The target is N-acetylmuramoyl-L-alanine amidase.

Target sequence: MIPEKFSESKIISRLEWDAIPVPIGKPYFPHVPNKVIIHHYGFPSDKPNLKISKSFKGHASIRELQRDDIKELGLIDIKFHYIISPTGAIYEGRPSQYIGKHIPGYDNGAIGVLVYGNYNVEPLTFVVKEAIVWLLLHLRYKHGIELPKYLYGHCCKALTTCPGYNLNAYIQKLKAGRP

Starting binder: MRRDKKDKEFLRFIVEQAKKDGLDIEQSSFSPEEILEKHGPNKKALKKAIKEEFRKRGLKNLDLKKFDEFLKR

The predicted pose of the binder on its target:
């Protein structure tokens, strides 16, 4: 049973941010979540030092992520399961019982969490750290994932700087018991 | 990865080319976004990586003239 303080009611639902429903005839595929992969929003390919956090515009930015994944990547839905905003808000993306599309070759069982920002150059604020810890505890109760043992940054599974230097350093601190 | 207009247009082009041969994007490990992130500043490496990804999957509908036009943007 999930304790009330880690309840789904603390997560901004797909209904609340006005998600596009999944097209008829294009089903999700189920998985058994067993790990968490942390991503950052990142940066344009030719502007690696662009700071992104102050471009966040609430629900509209989440809708943009979903629409881009559908229209530009040809996916059925937003590819991440959760999005953490620069204000520490937590948004529901693709429902967590279904396979995401955030880590090619390793999506089965992987909960994808996007932290909105470019964490190669932006600091990881207290409110974002709090949101990460809250979400990990929620997922531990919801899916029985052994955390922080099966917590990873995207760079652990691919040759990438994602989730950015600052965020990856924080992930390592969480895994070492030094939050 | 943040996607500006140039990156969105490039990714859409690559995805549509792959879909012409019937690739199910949702069910594959095909990720032009990851390839763009890895190689984006190096246009030669990016072109090589995308061509190799298509070859590896037996995808034949990559319009190289349009590809080169996107790389110039």
């Amino acid at each position: 049973m999930i304790p009330e303080k880690f309840s789904e009611s603390k997560i901004i639902s797909r209904l609340e941010w006005d998600a596009i429903p999944v097209p008829i005839g294009k089903p999700y595929f189920p998985h058994v979540p067993n790990k968490v992969i942390i991503h950052h929003y990142g940066f344009p390919s030719d502007k690696p030092n662009l700071k992104i956090s102050k471009s966040f515009k609430g629900h509209a930015s989440i809708r943009e992520l979903q629409r881009d994944d559908i229209k530009e990547l040809g996916l059925i839905d937003i590819k991440f399961h959760y999005i953490i905003s620069p204000t520490g808000a937590i948004y529901e993306g693709r429902p967590s019982q279904y396979i995401g599309k955030h880590i090619p070759g390793y999506d089965n069982g992987a909960i994808g969490v996007l932290v909105y920002g470019n964490y190669n150059v932006e600091p990881l604020t207290f409110v974002v750290k709090e949101a990460i810890v809250w979400l990990l505890l929620h997922l531990r109760y919801k899916h029985g994932i052994e955390l922080p043992k099966y917590l990873y940054g995207h760079c652990c599974k691919a040759l990438t700087t994602c989730p950015g230097y600052n965020l990856n350093a924080y992930i390592q601190k969480l895994k070492a018991g030094r939050p | 990865m943040r996607r500006d207009k140039k990156d969105k247009e490039f990714l859409r082009f690559i995805v549509e080319q792959a879909k012409k041969d019937g690739l199910d994007i949702e069910q594959s490990s095909f990720s032009p976004e990851e390839i763009l992130e890895k190689h984006g500043p190096n246009k030669k490496a990016l072109k090589k990586a995308i061509k190799e990804e298509f070859r590896k999957r037996g995808l034949k509908n990559l319009d190289l003239k349009k590809f080169d036009e996107f790389l110039k943007r």

All structures and binding effects here come from computation, not measurement.

Here threonine in place of the binder's Glu26 is predicted to lower binding sharply. The glutamate forms a salt bridge with the target's Arg94 and hydrogen-bonds to the backbone of Ile76. Threonine instead rests on Leu75 and makes a backbone hydrogen bond to Lys101. Those changes alone may not explain so large a drop, and the starting sequence remains the working design.

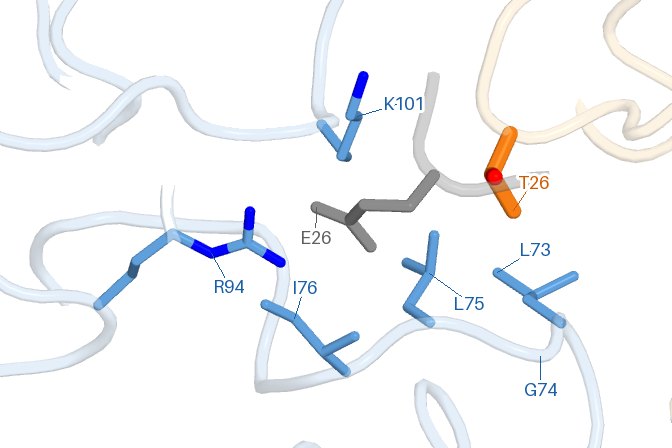
Threonine in place of Glu26 near the target's Ile76, Arg94 and Lys101, with the old side chain gray, the new one orange and target residues blue. In every panel, a dashed line is a polar contact in that particular model; the text goes by what most predictions agree on, which may be fewer bonds.

With asparagine in place of Asp4 and aspartate in place of Ser29, predicted binding is stronger. The binder's Asp4 sits close to another negative charge, the target's Asp46, whereas neutral asparagine hydrogen-bonds to both Asp46 and Ser45. Position 29 only grazes the target either way. Relief of repulsion is a plausible cause, though the swaps are not tested separately. This mutant becomes the working design.

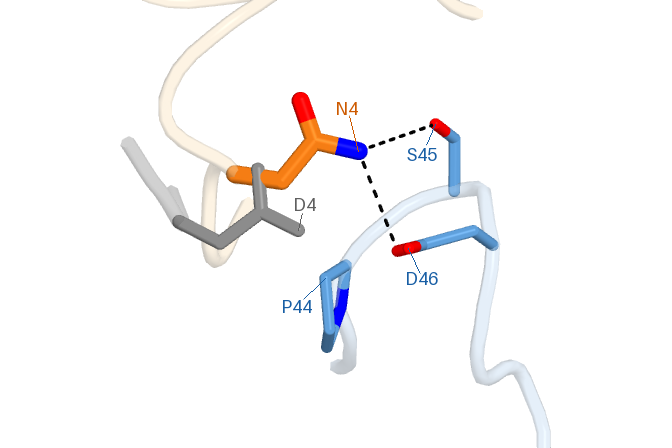
Asparagine in place of Asp4, beside the target's Pro44, Ser45 and Asp46.

Following a swap to proline in place of Ser28, the modelled complex is far less stable. This binder loop residue loses its backbone hydrogen bond to the target's Lys101. Proline has no amide hydrogen and restricts backbone shape, either of which could be responsible. Serine stays.

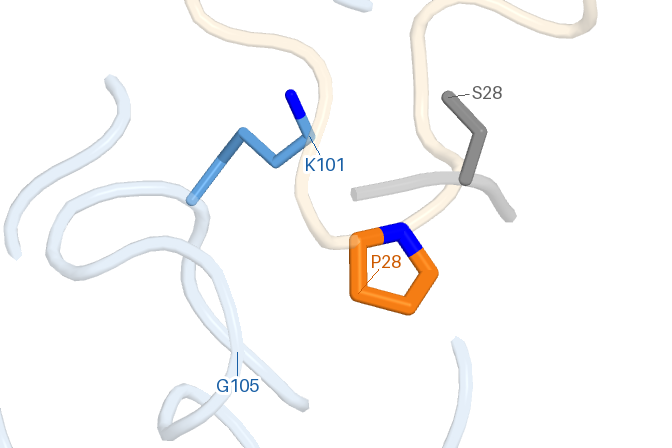
Proline in place of Ser28, near the target's Lys101 and Gly105.

Valine in place of Leu11, together with proline in place of Glu33, leaves a weaker predicted binder. In the binder's first helix, valine packs against the target's Glu72. In the second, proline keeps contact with Leu73 but gives up the salt bridge to Lys79. That lost charge pair may matter, as may proline's effect on the helix. Neither swap is kept.

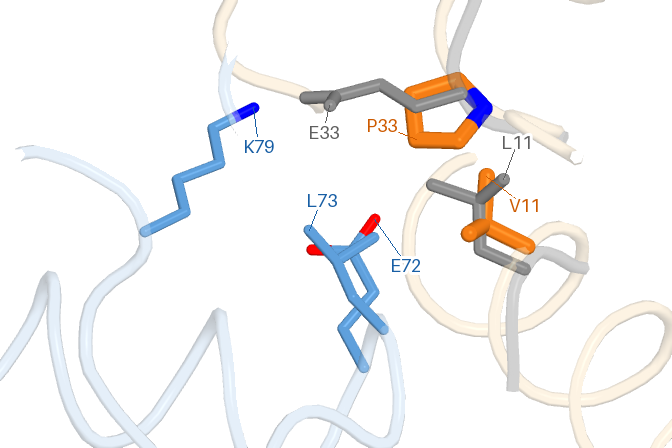
Valine in place of Leu11 and proline in place of Glu33, with the target's Glu72, Leu73 and Lys79.

The computed effect of proline in place of Glu34 and arginine in place of Glu37 is about neutral. These second-helix positions lose their hydrogen bonds to the target's His154 and Thr160, respectively, although proline still lies against Pro104. The bonds seem dispensable, or new contacts at the binder's Arg3 and Asn4 compensate. The working design is unchanged.

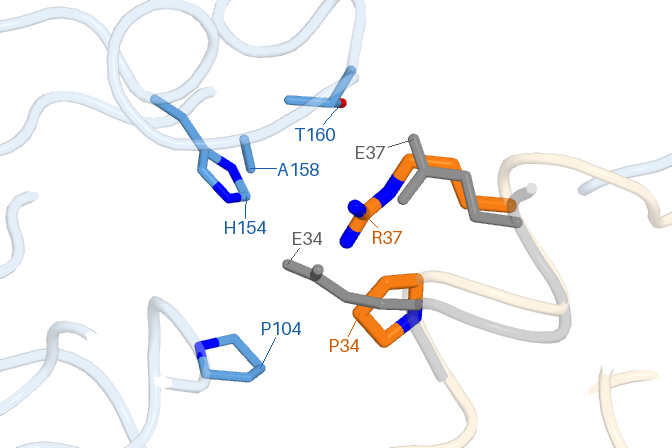
Proline in place of Glu34 and arginine in place of Glu37, near the target's Pro104, His154 and Thr160.

For the mutant with glutamine in place of Arg2 and isoleucine in place of Glu34, predicted affinity holds steady. Like arginine, glutamine pairs backbones with the target's Tyr41 and packs among Tyr41, Phe43, Pro44 and Ile52, so positive charge looks unnecessary here. Isoleucine trades the His154 hydrogen bond for packing. Neither is carried forward.

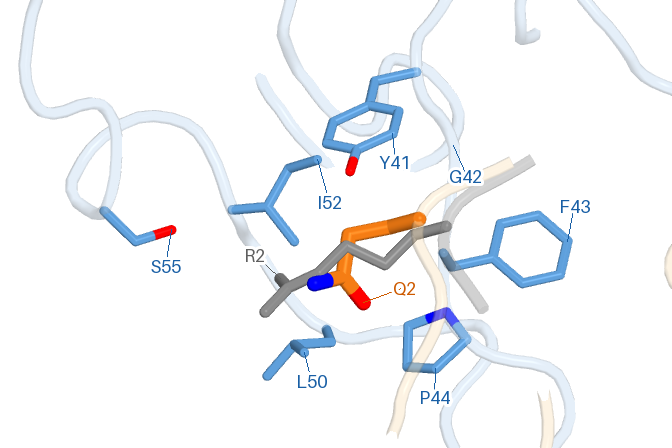
Glutamine in place of Arg2, among the target's Tyr41, Phe43, Pro44 and Ile52.

Here arginine in place of Glu26 keeps predicted binding about level. The charge reversal removes the salt bridge to the target's Arg94 and the hydrogen bonds to Ile76 and Lys101, leaving only glancing contact. These interactions apparently count for less than their appearance suggests, but with no gain, glutamate stays.

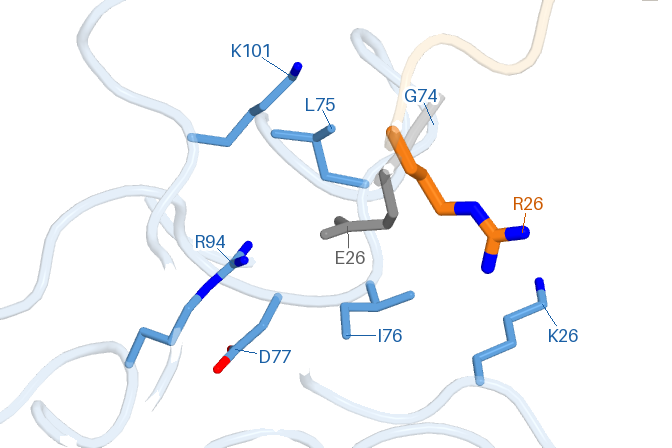
Arginine in place of Glu26, near the target's Ile76, Arg94 and Lys101.

Modelled binding with methionine in place of Arg2 and valine in place of Ser31 is much the same. Methionine preserves the backbone bond to the target's Tyr41 and the packing around it, while valine sits on Pro104 as serine does. Both loop positions seem to tolerate nonpolar side chains, though neither swap is adopted.

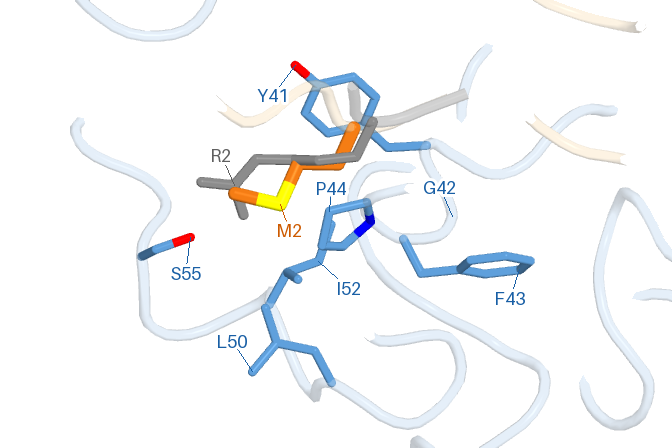
Methionine in place of Arg2, beside the target's Tyr41, Phe43, Pro44 and Ile52.

With alanine in place of Glu26, the complex is predicted to be about equally stable. Alanine packs only against the target's Leu75, so the Arg94 salt bridge again looks optional. Threonine's penalty might instead reflect its branching next to the backbone, although it was tried in the starting sequence and the contacts do not settle the question. The working design keeps Glu26.

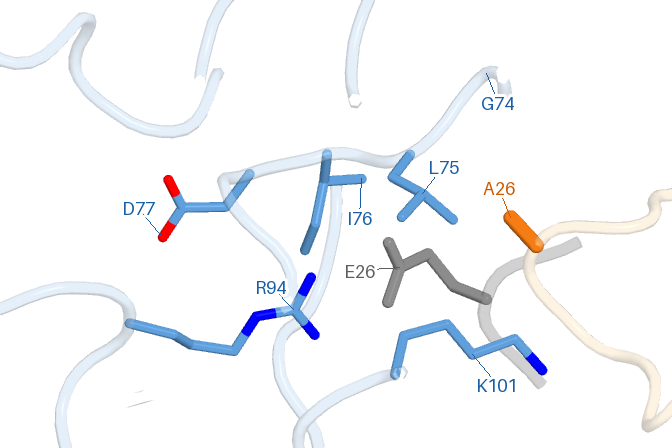
Alanine in place of Glu26, with the target's Leu75, Ile76 and Arg94.

Tyrosine in place of Glu33 and aspartate in place of Glu37 make for a weaker binder in the model. Tyrosine packs against the target's Leu73 and Lys79 but cannot form the salt bridge, and the shorter aspartate scarcely reaches Thr160. Since an earlier mutant lost the Thr160 bond without harm, position 33 is the likelier cause. Both swaps are dropped.

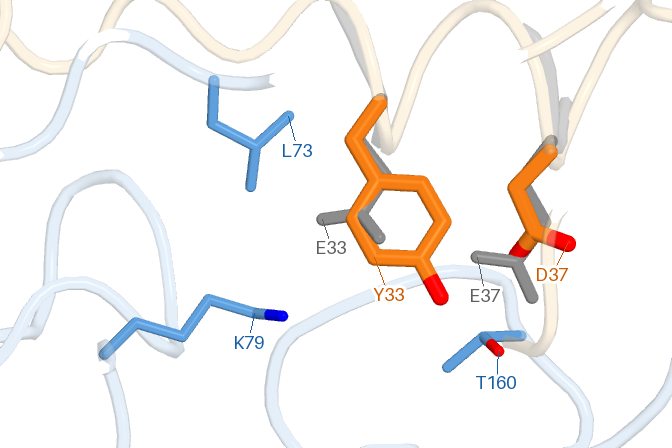
Tyrosine in place of Glu33 and aspartate in place of Glu37, with the target's Leu73, Lys79 and Thr160.

Tyrosine in place of Arg2 has a favorable effect on predicted binding. It keeps the backbone bond to the target's Tyr41 and the same packing partners, while the binder's Met1 and Asn4 settle against Pro44. Similar neighboring contacts appear in neutral mutants, so a better explanation may be that an aromatic ring fits the largely hydrophobic patch of Tyr41, Phe43, Pro44 and Ile52. This becomes the working design.

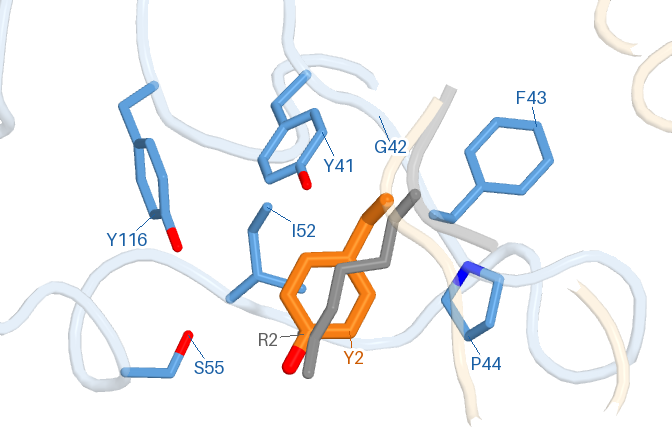
Tyrosine in place of Arg2, among the target's Tyr41, Phe43, Pro44 and Ile52.

For glutamine in place of Arg3 combined with aspartate in place of Glu37, computed affinity barely moves. The binder's Arg3 forms salt bridges with the target's Asp69 and Glu72, which glutamine gives up at no apparent cost. Aspartate keeps the Thr160 hydrogen bond this time. Neither swap is retained.

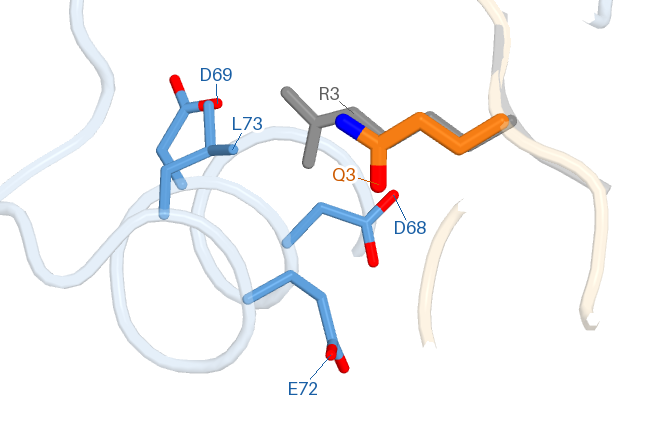
Glutamine in place of Arg3, facing the target's Asp68, Asp69, Glu72 and Leu73.

Here glutamate in place of His39 leaves predicted binding essentially unchanged. Neither side chain makes lasting contact with the target from this spot in the second helix, which probably explains the indifference. Histidine stays.

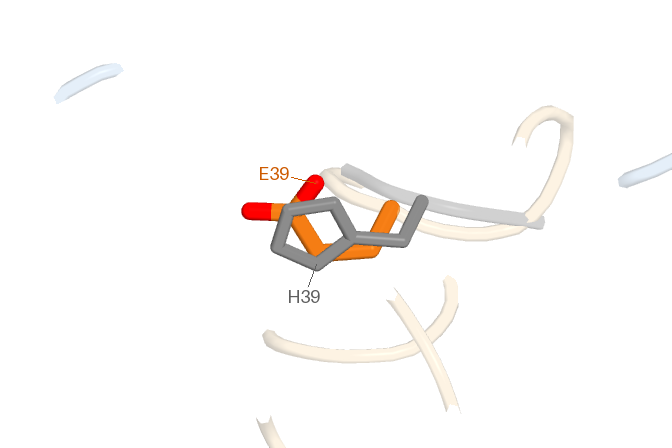
Glutamate in place of His39, with no target residue close enough to draw.

Binding with serine in place of Glu34 is computed to be about the same. The small serine loses the target's His154 and only brushes Pro104. Together with the proline and isoleucine mutants, this suggests an undemanding position. The swap is not kept.

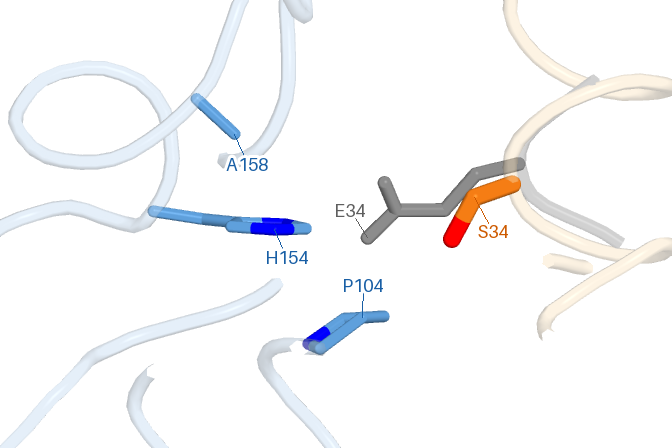
Serine in place of Glu34, near the target's Pro104 and His154.

Following swaps to serine in place of Asn4 and glutamate in place of Asp7, the modelled complex is about as stable as before. Serine loses the hydrogen bond to the target's Asp46, so that bond may be optional. Glutamate maintains aspartate's hydrogen bonds to Ser45 and adds packing on Pro44, but brings its charge near Asp46. Gains and losses may cancel, and the working design stands.

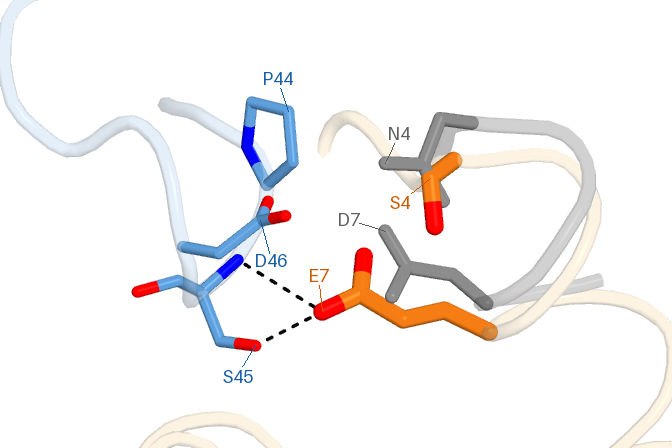
Serine in place of Asn4 and glutamate in place of Asp7, beside the target's Pro44, Ser45 and Asp46.

Phenylalanine in place of Met1, along with glutamate in place of Arg3, leaves a far weaker predicted binder. The binder's N-terminus rearranges: Phe1 pairs backbones with the target's Phe43, Glu3 leaves Asp68, Asp69 and Glu72 for Pro44 and Ile52, and Tyr2 loses its hold on Tyr41's backbone and on Ile52. Repulsion from the acidic patch could drive this shift, as could the bulky phenylalanine. Both are discarded.

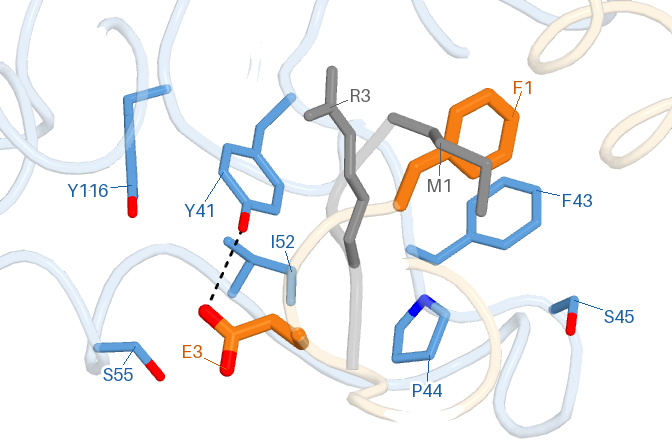
Phenylalanine in place of Met1 and glutamate in place of Arg3, near the target's Tyr41, Phe43, Pro44 and Ile52.

The predicted effect of arginine in place of the binder's Lys72 is neutral. The swap conserves charge at a fourth-helix position with no steady contact to the target. Lysine remains.

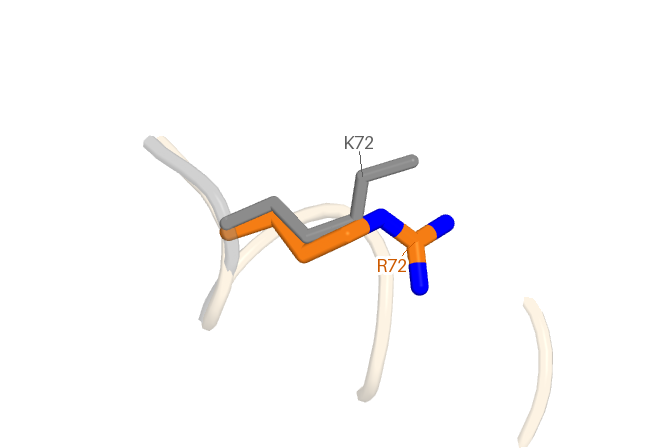
Arginine in place of Lys72, with no target residue near enough to show.

For the mutant with phenylalanine in place of Tyr2 and serine in place of Asp7, predicted affinity declines. Phenylalanine retains tyrosine's contacts, but serine no longer reaches the target's Ser45, and the binder's Met1 and Asn4 come away from Pro44. The lost Ser45 hydrogen bonds are the likelier cause, though a role for tyrosine's hydroxyl cannot be excluded. Neither swap is kept.

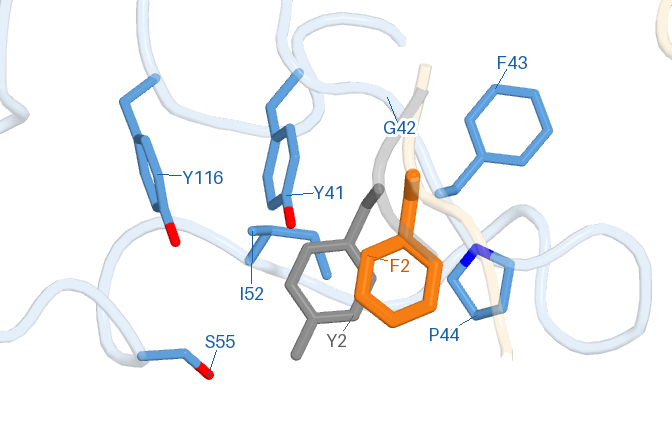
Phenylalanine in place of Tyr2, with the target's Tyr41, Phe43, Pro44 and Ile52.

The best design overall carries Tyr2, Asn4 and Asp29. It is predicted to bind far better than the start, with a confidently modelled interface.

Final binder: MYRNKKDKEFLRFIVEQAKKDGLDIEQSDFSPEEILEKHGPNKKALKKAIKEEFRKRGLKNLDLKKFDEFLKR

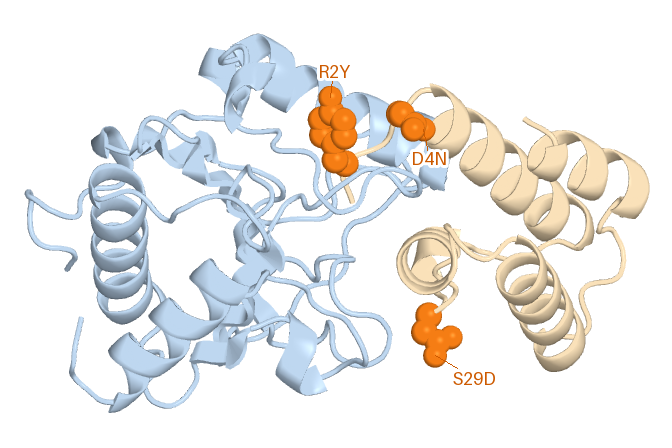
The whole final complex, with the target pale blue, the binder pale orange and side chains that differ from the start as orange spheres.

The predictions favor a binder whose N-terminus fits closely along the target's loop from Tyr41 to Asp46. That means tyrosine at binder position 2 against the hydrophobic patch, a neutral polar residue at 4 beside Asp46, and aspartate or glutamate at 7 to hydrogen-bond with Ser45. They also favor keeping Ser28's backbone bond to the target's Lys101 and an acid at 33 opposite Lys79, although the evidence for positions 4, 7 and 33 comes from paired swaps.

Binder positions 34 and 37 appear forgiving, and 26 can do without its salt bridge. The predictions argue against threonine at 26, proline at 28, and the combination of phenylalanine at 1 with glutamate at 3, which disturbs the N-terminal fit.